# Design review: a minibinder against a Dictyostelia NADAR domain protein

The target was a NADAR domain-containing protein from Dictyostelia, possibly a single domain of it.

Target sequence: MSDDEHVINFYRPNEIPYGPFSNFSRHTVFYNNVLAKTSEHIFQAMKFEGTQHFNDVLNTKTPGDSAKMGRDRKRPLRKDWEGVKDELMYEICLAKFSQHKDIQKILLETGDATLVEHTGNDSYWGDGGDGSGRNQLGKTLMRVRETIKNNIKN

The starting design was a 68-residue minibinder that faced it with two helices.

Starting sequence: SELEEIHRQIRKAFKALTDGFDRGMAAVDAAGPNSPEGKRAKAQTTRAYQEGFDRAFEYFSKKMKKFQ

A model of the two together, with the target as the first chain:
Amino acid sequence: MSDDEHVINFYRPNEIPYGPFSNFSRHTVFYNNVLAKTSEHIFQAMKFEGTQHFNDVLNTKTPGDSAKMGRDRKRPLRKDWEGVKDELMYEICLAKFSQHKDIQKILLETGDATLVEHTGNDSYWGDGGDGSGRNQLGKTLMRVRETIKNNIKN
Amino acid sequence: SELEEIHRQIRKAFKALTDGFDRGMAAVDAAGPNSPEGKRAKAQTTRAYQEGFDRAFEYFSKKMKKFQ
């Protein structure tokens, strides 16, 4: 039996069936006693946890607005952000995919496939478009997939 | 506390939505998921489920706002 690598590319939040893998998808998340419109909203707000800016980011109308505010350095970023961001992304995505059974099914049905945020717009969370990026979101979603598999077995 | 009660209500609402989705998908399976009836039932189930989360968000975000 040959060992075929299966790669699933995702990027756009409205793409079927994998749009839900995007943090921009319209899936409310209850995380750390905070209710957020999307996983992007809560991820960007967590940059400013403990300050007034947290709620400003959380309450933006669109996930794009939350991302724009999160990039704006007029707002002081928490000092430990670079050390916690990957684990926070994992926890947020775990909450999202645990709370929405329809997209949990989509994620589990990807089996052992490699998940790739395929975009030239991001080399840390995505693959940089040419595969040179870290694909940290794809790695995070694969970790979430395994956590959910293990929780179901127990 | 009042805040802890709101948190319990959020979790209860999310569970009710997922239980409703499971019932809807069981009806899809009973109708035959590839049949015209099954496909219509799946679309209706998915739409109702997504709309339910939207309504829960609107309701609870307003209740949570006074604790910000």

The site on the target comprised Phe30, Leu35 and Ala36 in strands; Arg26, Thr28, Asn33, Lys37 and His100 in loops; and Asn55, Leu58, Asn59, Gln99, Lys101 and Asp102 in helices.

All structures and mutation outcomes were inferred by computer prediction, not measured. Each candidate was made from, and compared with, the best design so far, called the template.

## 1. Serine in place of Asp54

The binder was altered by serine in place of Asp54, and its predicted grip on the target was greatly loosened. This helix 2 aspartate had formed a salt bridge with the target's Arg26. The candidate could not be placed reliably, probably because short, neutral serine cannot sustain that charge pairing.

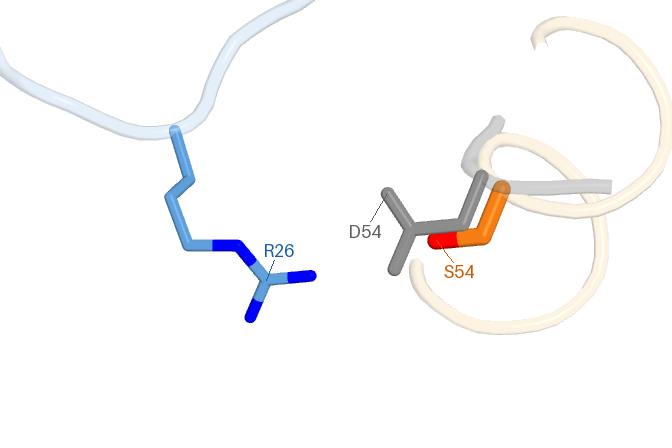
Serine (orange) in place of Asp54 (gray), laid onto the template's pose, with target Arg26 (blue). Here and below, any dashes link polar atoms that lie close in one sampled model; the text follows the consensus of the predictions, so the two can differ.

## 2. Leucine in place of Tyr49

Here leucine in place of Tyr49 was examined, and modelled binding was sharply diminished. From helix 2, the tyrosine had hydrogen-bonded to the backbone of target Lys101 and rested against target Asp102. Leucine has neither hydroxyl nor ring, which may explain why no dependable pose emerged.

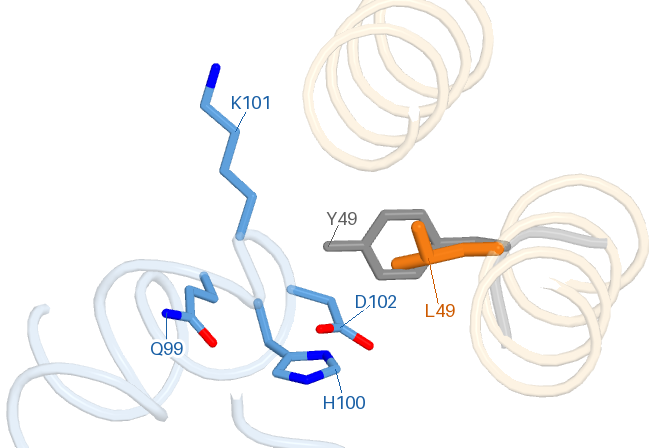
Leucine in place of Tyr49, laid onto the template's pose, with target Gln99, His100, Lys101 and Asp102.

## 3. Leucine in place of His7

With leucine in place of His7, computed affinity came out far behind the template's. The histidine, on helix 1, had lain against target Phe30 and Asn33, whereas the candidate's placement was uncertain. A flat, polar ring may suit that aromatic and amide pair better than a branched hydrocarbon does.

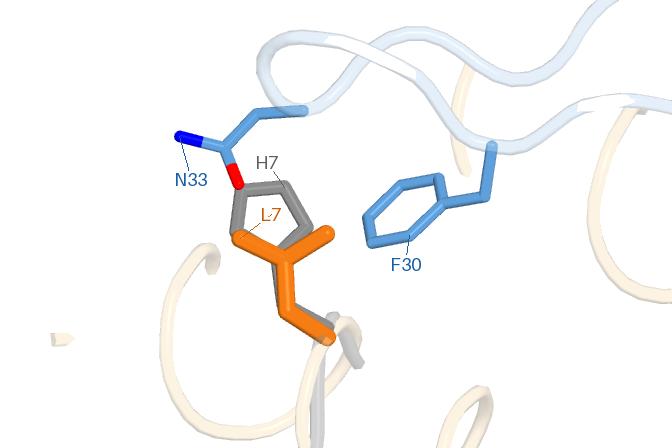
Leucine in place of His7, laid onto the template's pose, with target Phe30 and Asn33.

## 4. Threonine in place of Phe57

The form with threonine in place of Phe57 was predicted to perform far worse than the template. The helix 2 phenylalanine had covered target Thr28, Leu35, Ala36 and Lys37. No convincing pose remained, and threonine was probably too small and polar to cover the same patch.

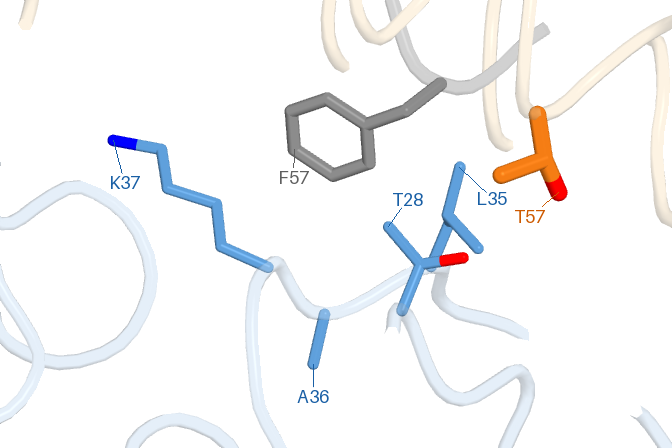
Threonine in place of Phe57, with target Thr28, Leu35, Ala36 and Lys37.

## 5. Isoleucine in place of His7

With isoleucine in place of His7, the binder was expected to grip the target far less well. Histidine's contacts with target Phe30 and Asn33 again gave way to an uncertain pose. Together with the leucine result, this suggested that hydrophobicity alone was not enough here.

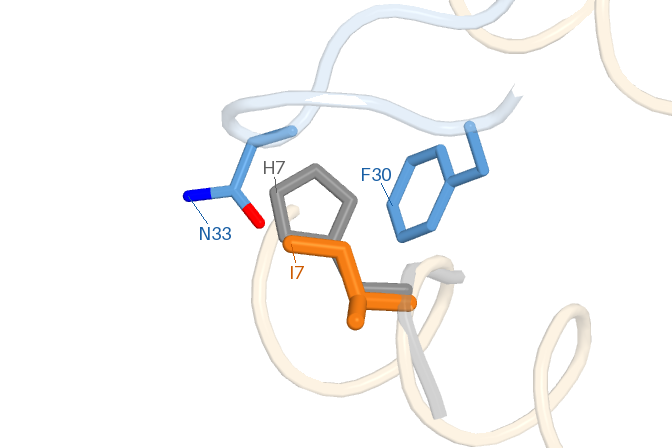
Isoleucine in place of His7, laid onto the template's pose, with target Phe30 and Asn33.

## 6. Isoleucine in place of Phe60

Putting isoleucine in place of Phe60 greatly loosened the binder's modelled grip. This helix 2 ring had only grazed target Leu35, so its contacts did not explain why the candidate lacked a reliable pose. It may have supported the binder's own fold.

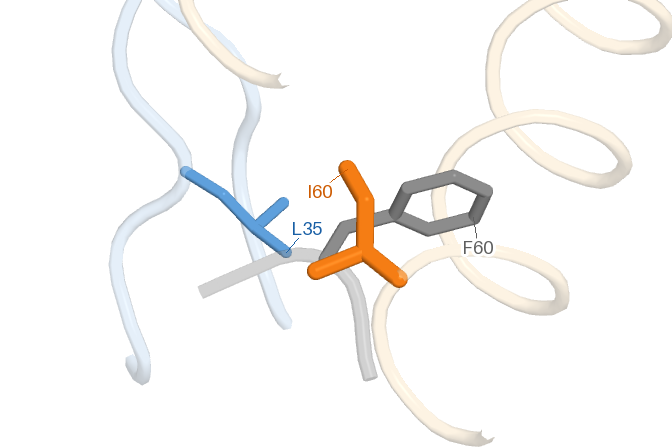
Isoleucine in place of Phe60, with target Leu35.

## 7. Isoleucine in place of Phe57

When isoleucine in place of Phe57 was examined, predicted binding was diminished. The ring's contacts with target Thr28, Leu35, Ala36 and Lys37 had no dependable replacement, as the pose was uncertain. The loss was smaller than with threonine, suggesting that a larger hydrocarbon partly stood in for the ring.

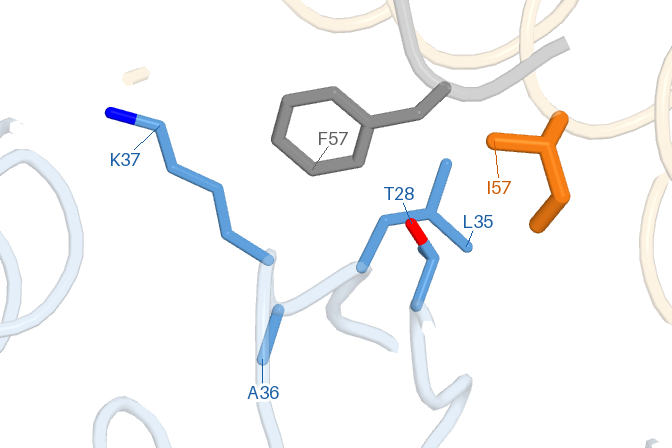
Isoleucine in place of Phe57, with target Thr28, Leu35, Ala36 and Lys37.

## 8. Lysine in place of Phe60

The computed affinity of the candidate with lysine in place of Phe60 fell far behind the template's. Its placement was unreliable, and losing a glancing contact with target Leu35 again explained little. Since neither a charged nor a branched nonpolar side chain served, the ring's shape probably mattered.

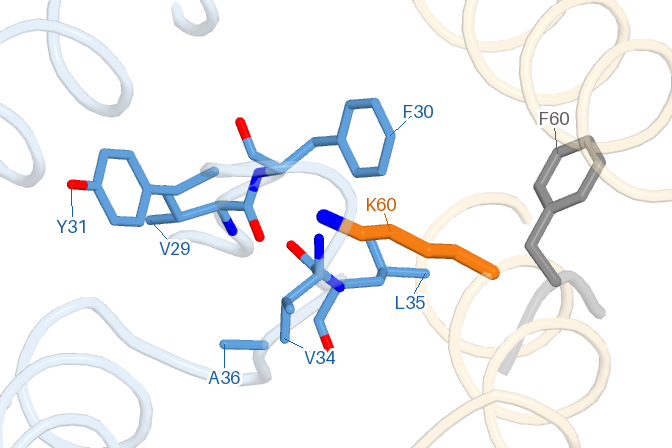
Lysine in place of Phe60, laid onto the template's pose, with target residues including Phe30, Tyr31 and Leu35.

## 9. Tyrosine in place of His7

The form with tyrosine in place of His7 performed worse than the template in the prediction. Histidine had fitted against target Phe30 and Asn33, but this candidate could not be positioned with confidence. Tyrosine cost less than leucine or isoleucine, perhaps because it kept a flat ring, though a bulkier one.

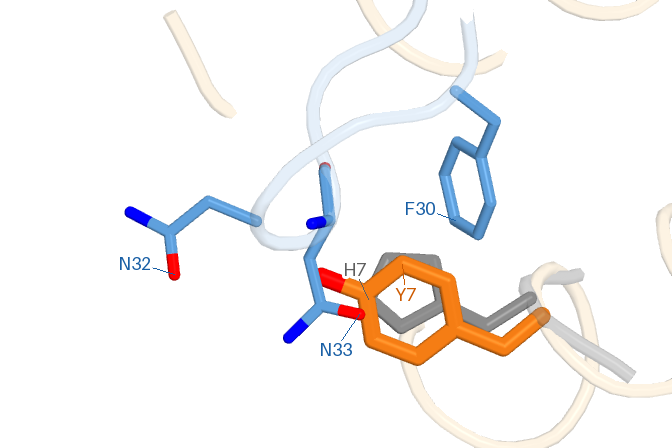
Tyrosine in place of His7, laid onto the template's pose, with target Phe30, Asn32 and Asn33.

## 10. Tyrosine in place of Phe21

With tyrosine in place of Phe21, the binder was predicted to grip the target far better, and it became the template. Both rings reached from helix 1 to lie against target Lys101 and Asp102, so the contacts did not explain the gain. The hydroxyl may have suited those charged neighbours, although no new hydrogen bond was seen.

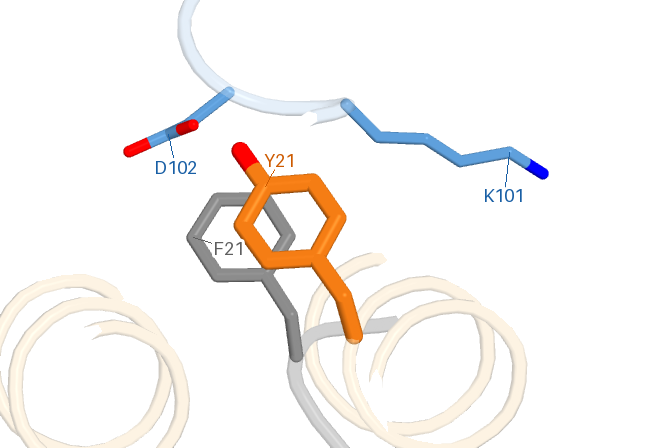
Tyrosine in place of Phe21, with target Lys101 and Asp102.

## 11. Leucine in place of Met64

The binder was altered by leucine in place of Met64, which tightened its modelled grip. The helix 2 methionine had only brushed target Asn33 and Leu35. Leucine settled against Leu35, as did the binder's Ile10, suggesting a snugger hydrophobic cluster. The mutation was carried forward with Tyr21.

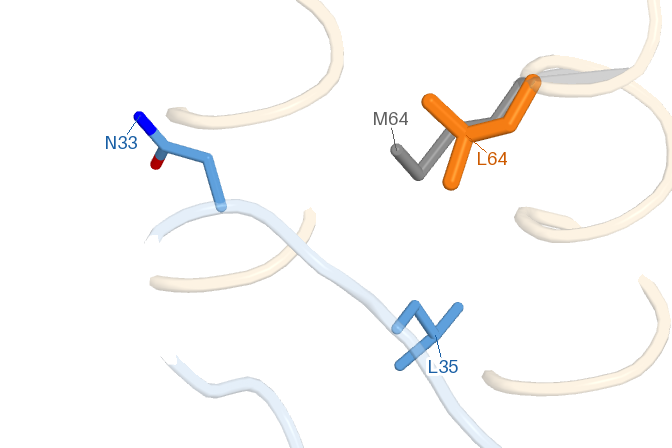
Leucine in place of Met64, with target Asn33 and Leu35.

## 12. Aspartate in place of Tyr49

Here aspartate in place of Tyr49 was examined, and computed binding was greatly diminished. In this template, tyrosine had hydrogen-bonded to the backbone of target Gln99 and Lys101 and leaned on Asp102. Aspartate instead formed a salt bridge with target Arg26 in a different pose, which apparently could not make up for those interactions.

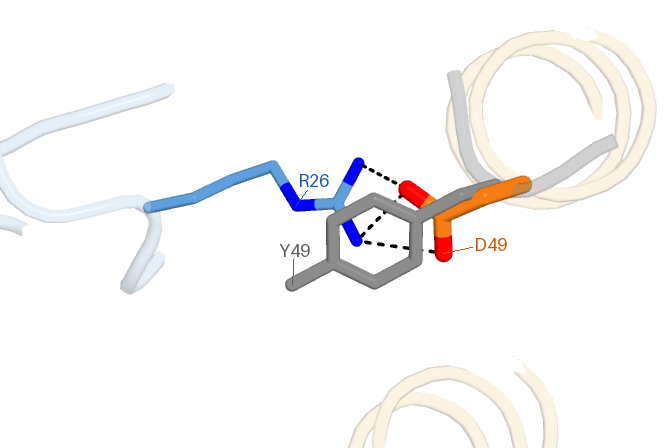
Aspartate in place of Tyr49, with the template laid onto the new pose and target Arg26 drawn.

## 13. Lysine in place of Asp22

With lysine in place of Asp22, predicted affinity came out far behind the template's. The helix 1 aspartate had lain against target Lys101 in a salt bridge; lysine found no lasting partner, plausibly because like charges repel.

The pose shifted. The binder's Ile10 and Arg11 left target Phe30, and its His7 left target Asn33. New contacts from binder Arg11, Phe14 and Phe53 to target Gln99, Thr28 and Lys37, respectively, did not compensate.

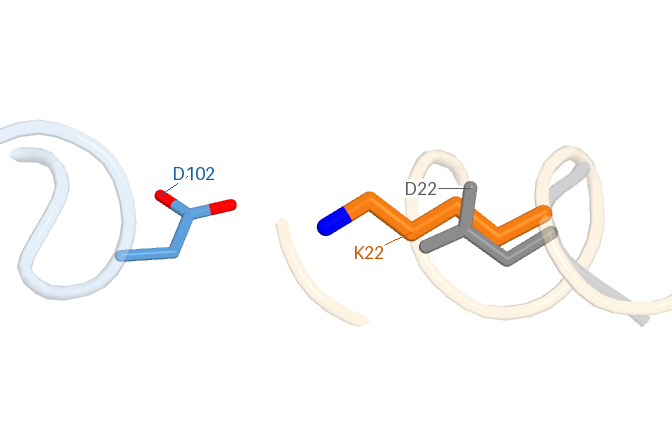
Lysine in place of Asp22, with the template laid onto the new pose and target Asp102 drawn.

## 14. Methionine in place of Gln68

The form with methionine in place of Gln68 was expected to perform far worse than the template. The glutamine, in the binder's terminal loop, had touched target Asn55 and hydrogen-bonded to Asn59. Methionine met target Lys37 instead, and the pose moved, suggesting that the amide had held this end down.

Binder His7, Phe14 and Thr18 lost contact with target Phe30, Gln99 and Lys101, respectively, while binder Phe53 reached Gln99.

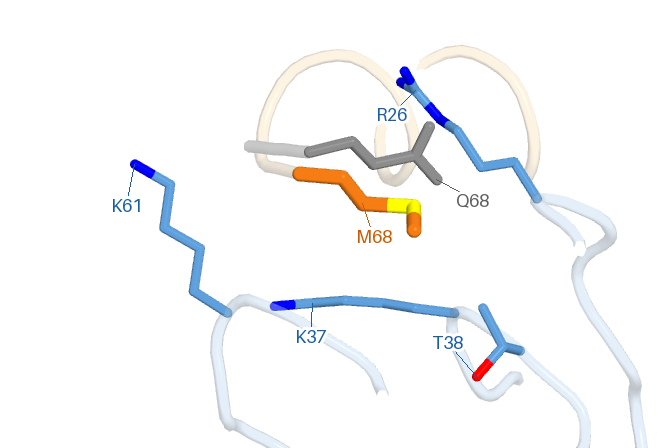
Methionine in place of Gln68, with the template laid onto the new pose and target Arg26, Lys37, Thr38 and Lys61 drawn.

## 15. Asparagine in place of Thr18

With asparagine in place of Thr18, the binder's predicted grip improved. Asparagine kept threonine's contact from helix 1 to target Lys101 and added hydrogen bonds to the backbone of Gln99 and Lys101, the likely source of the gain.

Binder Phe14 also reached target Thr28, while hydrogen bonds from binder Arg11 to target Asn33 and from binder Tyr49 to the Gln99 backbone were lost. Asn18 joined Tyr21 and Leu64 in the template.

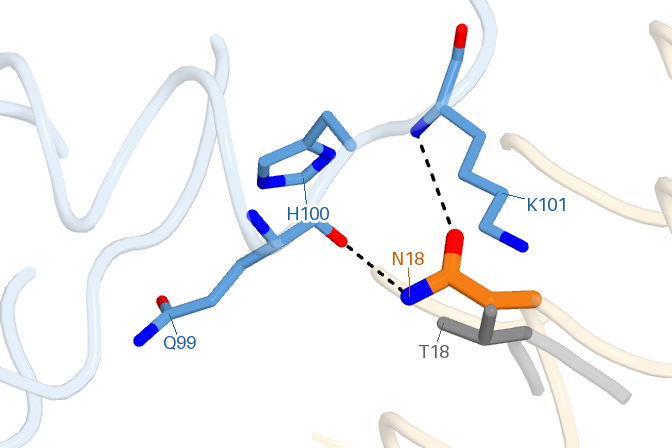
Asparagine in place of Thr18, with target Gln99, His100 and Lys101.

## 16. Glutamate in place of Lys12

Putting glutamate in place of Lys12 left the binder's modelled grip about as it was. Neither side chain at this helix 1 position kept contact with the target, which probably explains why a charge reversal was tolerated. The mutation was not retained.

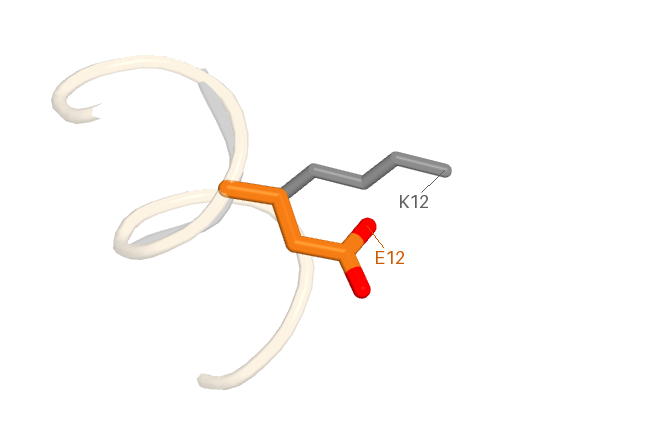
Glutamate in place of Lys12, with no target residue near enough to draw.

## 17. Isoleucine in place of Thr46

When isoleucine in place of Thr46 was examined, predicted binding was essentially unaffected. Neither residue steadily engaged the target from this helix 2 position, so the added hydrophobic surface apparently had no partner there. The template stayed unchanged.

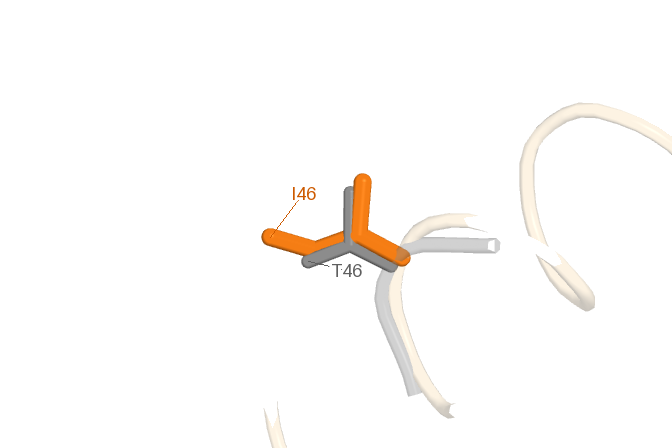
Isoleucine in place of Thr46, with no target residue near enough to draw.

## 18. Alanine in place of Phe53

The computed affinity of the candidate with alanine in place of Phe53 came out far behind the template's. The helix 2 ring had pressed against target Thr28 and His100, whereas alanine scarcely reached Thr28.

The missing bulk seemed to unsettle the wider interface. Binder Ile10 and Leu64 lost target Leu35, which binder Phe14 now touched, and binder Tyr49 moved its hydrogen bond from the target's Lys101 backbone to His100.

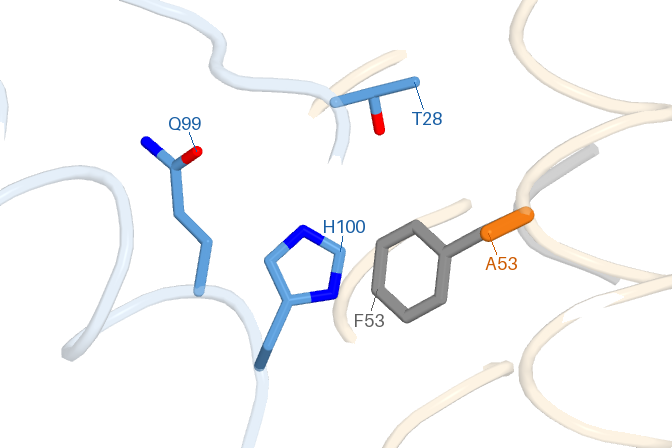
Alanine in place of Phe53, with target Thr28, Gln99 and His100.

## 19. Tyrosine in place of Ile10

The form with tyrosine in place of Ile10 was predicted to perform far worse than the template. The helix 1 isoleucine had nestled against target Phe30 and Leu35. No trustworthy pose emerged with tyrosine, which may have been too large or polar for that space.

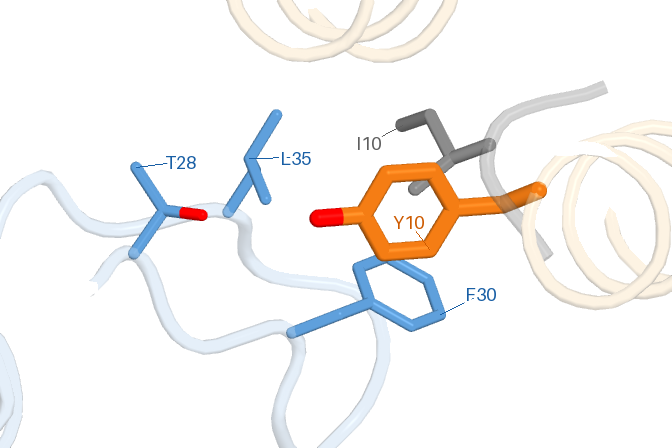
Tyrosine in place of Ile10, with target Thr28, Phe30 and Leu35.

## The final design

The best design was candidate 15, carrying asparagine in place of Thr18, tyrosine in place of Phe21 and leucine in place of Met64. Its predicted binding was far better than the starting design's, and its interface was modelled with confidence.

Final sequence: SELEEIHRQIRKAFKALNDGYDRGMAAVDAAGPNSPEGKRAKAQTTRAYQEGFDRAFEYFSKKLKKFQ

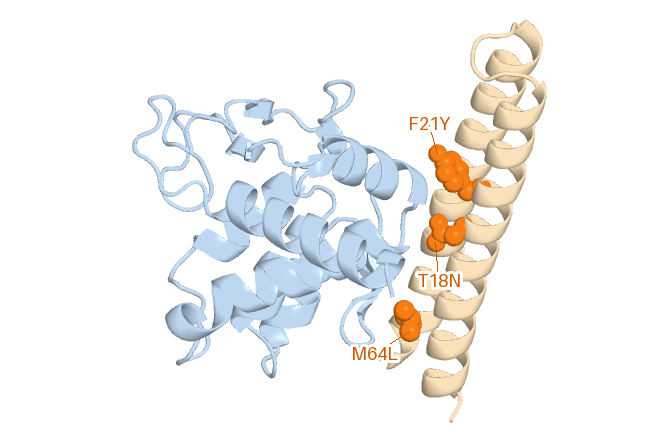
The final complex, with the target pale blue, the binder pale orange and side chains that differ from the start as orange spheres.

## What this target wants from a binder

Around the target's Phe30 and Leu35, the predictions favored closely fitted side chains: histidine at binder position 7, isoleucine at 10, phenylalanine at 57 and leucine at 64. They also favored phenylalanine at 53, against target Thr28 and His100, and at 60, despite little direct contact.

Along the target's Gln99 to Asp102, they favored side chains able to hydrogen-bond to backbone, namely binder Asn18 and Tyr49, together with a polar aromatic, tyrosine, at 21. Aspartates at binder positions 22 and 54 complemented target Lys101 and Arg26, and the amide of binder Gln68 suited target Asn59.

The predictions disfavored replacing interface rings with nonaromatic side chains, putting tyrosine at 7 or 10, removing or reversing the paired negative charges, and exchanging the terminal glutamine for methionine. Binder positions 12 and 46, off the interface, each tolerated the one mutation tried, without predicted benefit.